# Nanobody variants against a DUF4097 domain-containing protein

The starting design is a nanobody that lies across the strands of its target, a DUF4097 domain-containing protein, on a surface rich in acidic and small polar side chains. Every structure and outcome described here is computed, and none comes from a measurement.

Target sequence: MADVKQVGALLLVTGIGLGIWTWGDKQSDDTHEVSERISTLRLDSPDSDVTVQVGDGSETTVQEKRKYWLLKRDTGFSVDGDTLKLDGDCGWHCRADYVVTVPRGTKVTGDNGSGDLSISGTGAIDLKSRSGEVEVSDVAGDVKLDLTSGDVQVDRLTGRLEVQSTSGDIEASGLKGGPVTVRTTSGDLNVDLAEPNDVTADVTSGDVEVSAPSGAYRIETETRSGEVDNELGDTSTADHTIRATTVSGDVELTARGS

Starting nanobody: EVQLVESGGGLVQPGGSLRLSCAASGFFFGAKWMSWVRQAPGKGLEWIGRIVPSGDTNYNPSLESLVTISRDNSKNTLYLQMNSLRAEDTATYYCARRVFVVRYKVKKPTYWGQGTTVTVSS

In silico complex, binder last:
Amino acid sequence: MADVKQVGALLLVTGIGLGIWTWGDKQSDDTHEVSERISTLRLDSPDSDVTVQVGDGSETTVQEKRKYWLLKRDTGFSVDGDTLKLDGDCGWHCRADYVVTVPRGTKVTGDNGSGDLSISGTGAIDLKSRSGEVEVSDVAGDVKLDLTSGDVQVDRLTGRLEVQSTSGDIEASGLKGGPVTVRTTSGDLNVDLAEPNDVTADVTSGDVEVSAPSGAYRIETETRSGEVDNELGDTSTADHTIRATTVSGDVELTARGS
Amino acid sequence: EVQLVESGGGLVQPGGSLRLSCAASGFFFGAKWMSWVRQAPGKGLEWIGRIVPSGDTNYNPSLESLVTISRDNSKNTLYLQMNSLRAEDTATYYCARRVFVVRYKVKKPTYWGQGTTVTVSS
């Protein structure tokens, strides 16, 4: 039988103190500089909490917060040309979370199975996630998010927005520079335009709220079991269309600035 | 484990000022959207405002002239400055994370603290 004394040996290699021994897990928080110039961050199913932010220069850093059993493990990222790949594979009994600082304009692509995503200041985003919350802010570029579950919050986007989910609430505000498409099956949708544009906001079970600057819009609204409250009017010759539909829930269109 | 601990509440006279603090731990505070919410006795949750990682804020319009939200990412601390306090501002104040707001009403936050009580004595 592996002697419990060998368990002691497991811990004593470290001389790391009895406190750590009593919990069995170890942690590290390491920052790595990436010498290559990065233009794309690709998530390759890291199943991690991932934070992406931009710095002022051309340098890229990866802060890796690992929890592991016994010994320090490998890093969960690699570089291929100008692409930083984040797979989260830091070894057996290892989980990692990431803070990545990238140059302005860096694109973010790929997928994350589970874990929260927080992305600020980047270029275009094209991401899939199975579960977890997604927060996106201060993006110049198109944003496409495809989730199975979890809430999505977007603030201050210049570009097209496309969000598709099965379950969860979607709140997007400060939107300009492109059309907005948000869809979920179950959850509430809240879209707040900073300037006139096209909107498609559809849900099956939940409420839809669209807020836009006062002006002329073509309006398409529908609910089967709920109320429609439209302050934007309906101007059939308008340049922009706001479509807001649900099956079970209310539709509310509001004018801002009047 | 996510922990949010509010402090700085107490008794204040009408017209007074108070600064609340929220100590955060168990997550990467600097990258997260943070909010303040409050609950007056016998009332529901009311959203005060939020602050994103860049420092930009959004406020409940009814409170915008009375409050200022700030953060110090180096100290993992969220702040709420309140001025010109009135009796109706008597409430328990909570810092919160993942606050979804519809029509300025708050759905139950995913993470929030125990709160700090502010009493404005008229």

Residues are numbered sequentially along each chain, not by an antibody scheme. In CDR1, F28 rests on target V99, A31 on target T51, and W33 on target E135, S137 and Q153. CDR2 places D56 near target D138. In CDR3, the V99 backbone hydrogen-bonds to target Q153, F100 lies against target D169, I170 and E171, and R98, R103 and K107 form salt bridges.

All mutations are in the nanobody. Each candidate is compared with the baseline, the best design up to that point.

## K32->N

K32 in CDR1 only grazes target D116. With asparagine here, predicted binding is essentially unchanged, and the baseline stays. N32 brushes target T51, while nanobody S54 gains a hydrogen bond to target D138 and K107 loses its salt bridge to target D188. The lysine seems to contribute little in this design.

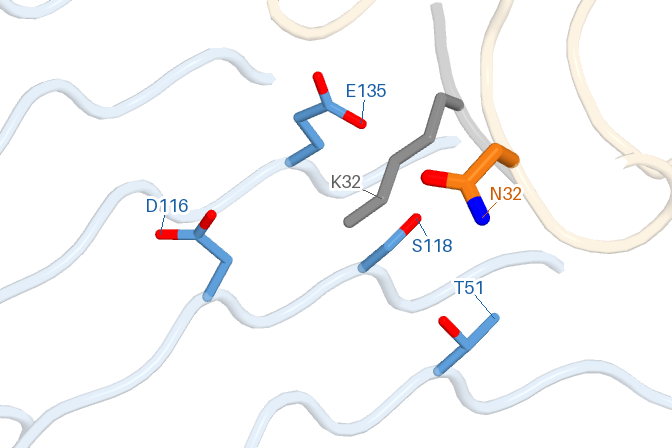
K32->N, with the old side chain in gray, the new one in orange, and target T51, D116, S118 and E135 in blue. Dashes in these pictures mark polar contacts in a single prediction; the description keeps to bonds found in a majority of the models.

## F28->M

The ring of F28 rests on target V99. Methionine is computed to be neutral and is not kept. It covers the same valine, suggesting that this contact does not require an aromatic ring.

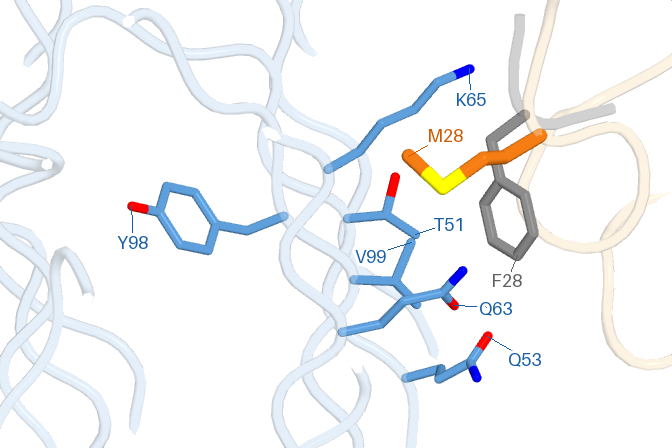
F28->M near target T51, Q53 and V99.

## F100->S

F100 in CDR3 lies along target D169, I170 and E171. Predicted affinity is lower with serine, so phenylalanine stays. S100 makes only glancing contact with target Q153 and D169, and is probably too small to cover the surface that the ring buried.

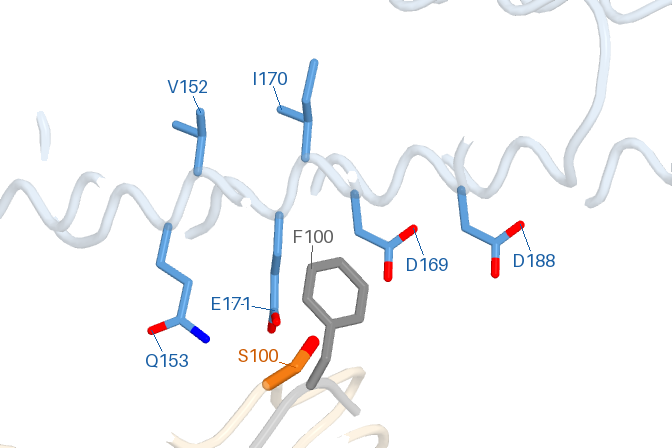
F100->S with target Q153, D169, I170 and E171.

## D56->S

D56 in CDR2 holds its negative charge close to that of target D138. The mutation is computed to be favorable, and this candidate becomes the baseline. S56 hydrogen-bonds to D138, so a likely repulsion gives way to a compatible polar contact.

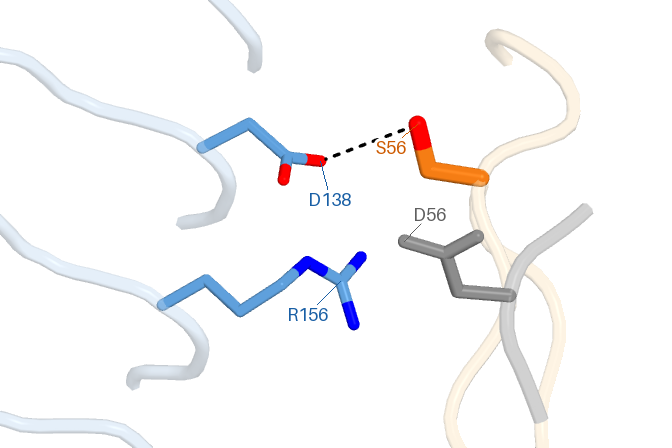
D56->S beside target D138 and R156.

## S56->D/K108->Y

S56 hydrogen-bonds to target D138, and K108 in CDR3 forms salt bridges with target D169 and D188. Together the mutations leave predicted affinity about level, and neither is carried forward.

D56 again approaches target D138 but also pairs with target R156, while Y108 finds no lasting partner. The new salt bridge may offset the losses, although the separate effects cannot be untangled.

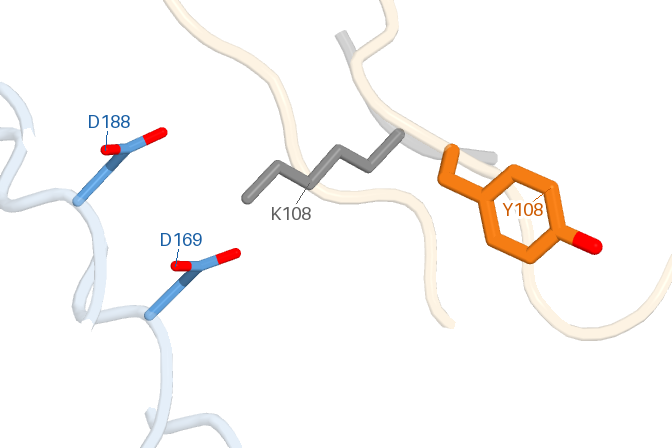
K108->Y with target D169 and D188.

## R50->N/V102->T

R50 in CDR2 forms salt bridges with target D155 and E171 and a hydrogen bond with S173. V102 in CDR3 sits against target N190. By the model, the candidate is about as likely to bind as the baseline, which is retained.

N50 has no persistent contact, and T102 leans on target E209. Nanobody F100 and R103 gain contacts, while R103 and K108 lose salt bridges. These changes do not readily explain why losing R50 is tolerated.

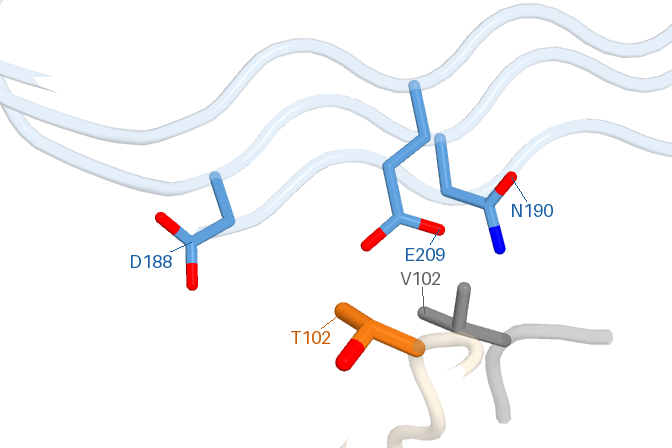
V102->T near target D188, N190 and E209.

## F28->D/K32->R

F28 covers target V99, and in this baseline K32 forms a salt bridge with target D116. Predicted binding hardly moves, so the pair is set aside. R32 keeps the bridge, nanobody R97 also reaches D116, and D28 pairs with target K65. Charge pairing plausibly makes up for the lost hydrophobic contact.

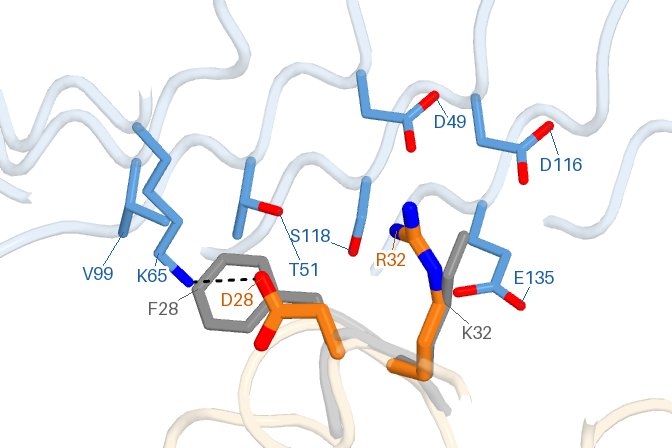
F28->D/K32->R with target K65, V99 and D116.

## V99->N

Nanobody V99 hydrogen-bonds to target Q153 through its backbone. Asparagine is expected to reduce affinity, and valine remains. The backbone bond survives and nanobody F100 gains contact with target I170, so the contacts leave the result unexplained. A beta-branched residue may help hold CDR3 in shape.

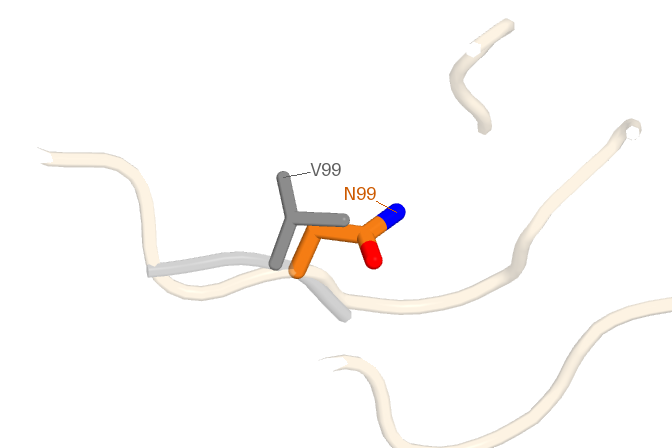
V99->N, with no target residue close enough to be drawn.

## W33->F/S56->G

W33 spreads over target E135 to S137 and Q153 to D155, with a backbone hydrogen bond to E135. S56 bonds to target D138. Predicted binding is stronger, and both mutations enter the baseline.

F33 keeps the backbone bond and most of the packing, while G56 just reaches target R156. Nanobody F28 now meets target T51, V52 meets target D155, and K32 trades target D116 for a hydrogen bond to S118. Nanobody A31 and R103 lose polar contacts. The smaller residues may let CDR1 and CDR2 settle more snugly, but this candidate cannot assign credit to either.

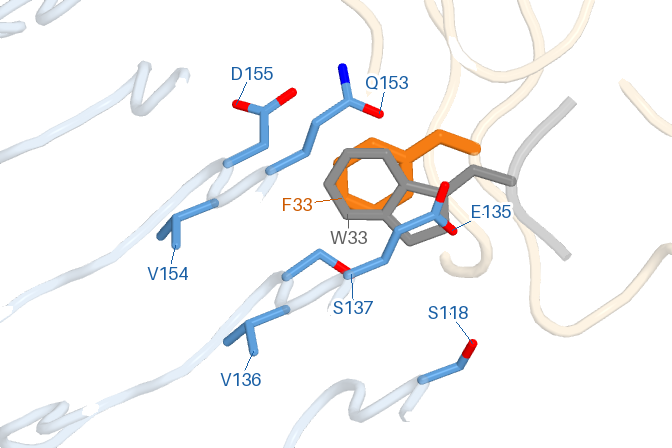
W33->F over target E135, S137, Q153 and D155.

## F33->I/R50->K

F33 spans the strands bearing target E135 and Q153, and R50 engages target D155, E171 and S173. This pair is computed to be unfavorable and is dropped. The nanobody shifts, leaving I33 against target S118 and K50 paired with target E135. Preserving hydrophobicity and charge is apparently insufficient, and the flat ring, the guanidinium group or both may matter.

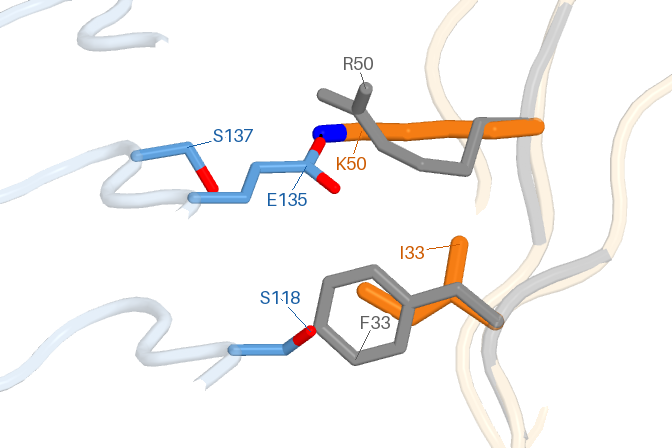
F33->I/R50->K with target S118, E135 and S137, the old nanobody superimposed on the new pose.

## V102->M

In this baseline, V102 only skims target D188, N190 and E209. Methionine is expected to enhance affinity and is carried forward. M102 packs against all of these and target D207. Its longer, flexible chain probably fills space that valine cannot reach.

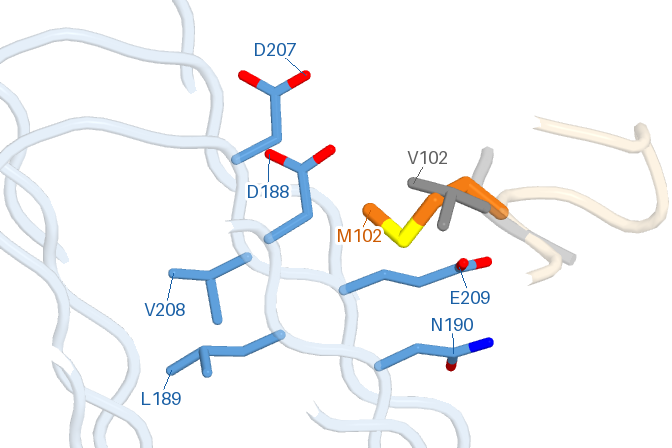
V102->M among target D188, N190, D207 and E209.

## G56->S

G56 makes marginal contact with target R156. When serine returns, predicted binding is much weaker, so glycine stays. The nanobody moves, S56 merely grazes target D138, and the hydrogen bonds from K32 to target S118 and from the F33 backbone to target E135 disappear.

Serine outperformed aspartate earlier, perhaps mainly by removing a charge. The arrangement that includes F33 and M102 may depend on glycine's small size or backbone freedom.

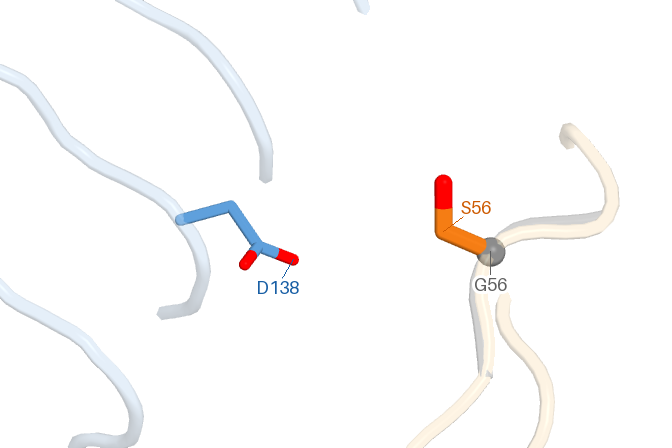
G56->S near target D138, with the old nanobody overlaid on the new pose.

## R98->N

R98 in CDR3 lies against target E133 and forms a salt bridge with it. By the model, the asparagine candidate is far less likely to bind, and arginine is retained. N98 scarcely reaches target D116 and E135, and nanobody K32 and V99 lose their hydrogen bonds to the target. Arginine's length and charge likely steady the neighboring contacts as well as its own.

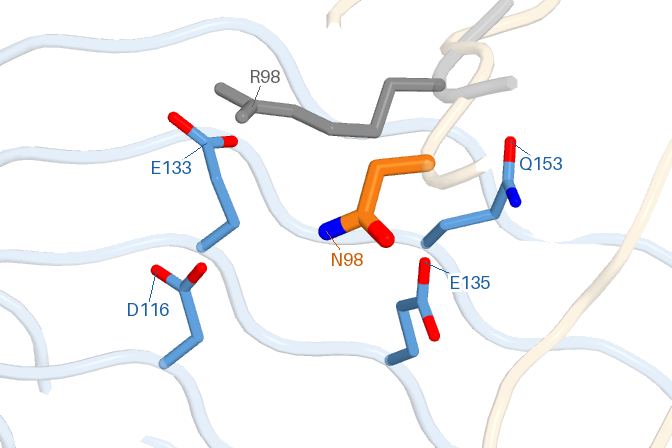
R98->N with target D116, E133, E135 and Q153.

## V101->T

The backbone of V101 in CDR3 hydrogen-bonds to target E171 and N190. Predicted affinity is higher with threonine, which joins the baseline. T101 keeps those bonds and adds a side-chain hydrogen bond to E171, while nanobody F100 gains contact with target V152. Threonine resembles valine in shape, so it probably supplies a hydroxyl without disturbing the backbone.

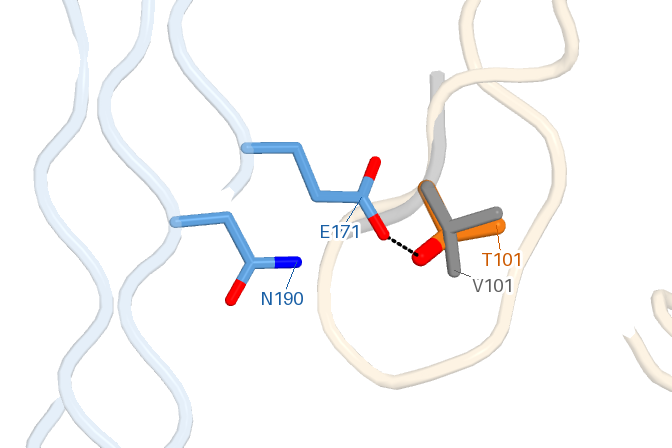
V101->T beside target E171 and N190.

## K32->N with F33, G56, T101 and M102

K32 now hydrogen-bonds to target S118. Here asparagine is computed to be strongly unfavorable, and lysine stays. N32 has no stable partner, the nanobody shifts, and F33 loses its backbone bond to target E135 and its packing on target Q153. The same mutation was neutral in the starting design, plausibly because the lysine was scarcely engaged there.

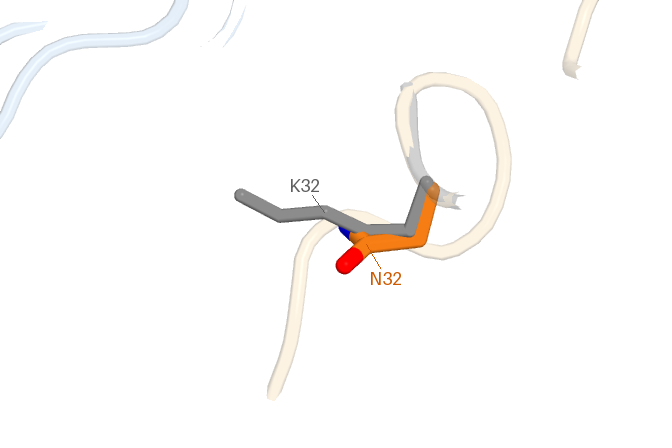
K32->N with the old nanobody overlaid on the new pose and no target residue near enough to be drawn.

## W33->F/D56->G/V101->T/V102->M

The best design of the series carries these four mutations, and its predicted binding is far stronger than that of the start. The model places its interface with confidence.

Final nanobody: EVQLVESGGGLVQPGGSLRLSCAASGFFFGAKFMSWVRQAPGKGLEWIGRIVPSGGTNYNPSLESLVTISRDNSKNTLYLQMNSLRAEDTATYYCARRVFTMRYKVKKPTYWGQGTTVTVSS

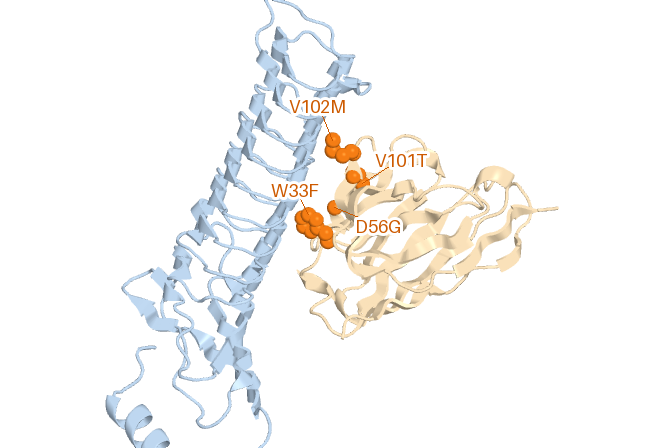
The final complex, with the target in pale blue, the nanobody in pale orange, and side chains that differ from the start as orange spheres.

## What this target wants from a binder

The predictions favor a nanobody that lays broad side chains across the strands and meets the surrounding acids with basic or hydroxyl groups. F33 and F100 supply flat rings around target Q153, and a long methionine at 102 reaches target D188 to E209. R98 engages the acidic patch at target D116 and E133. Valine is favored at 99 and threonine at 101, where the backbone bonds to the target and T101 adds a bond to target E171. In this arrangement, the model also prefers glycine at 56 and lysine at 32.

The predictions argue against small polar replacements for R98 or F100, asparagine at 99, the F33->I/R50->K pair, and an uncompensated acid beside target D138. Nanobody position 28 appears more tolerant. Positions 32 and 56 depend on context, so a residue accepted there in one design needs reassessing once the rest of the interface changes.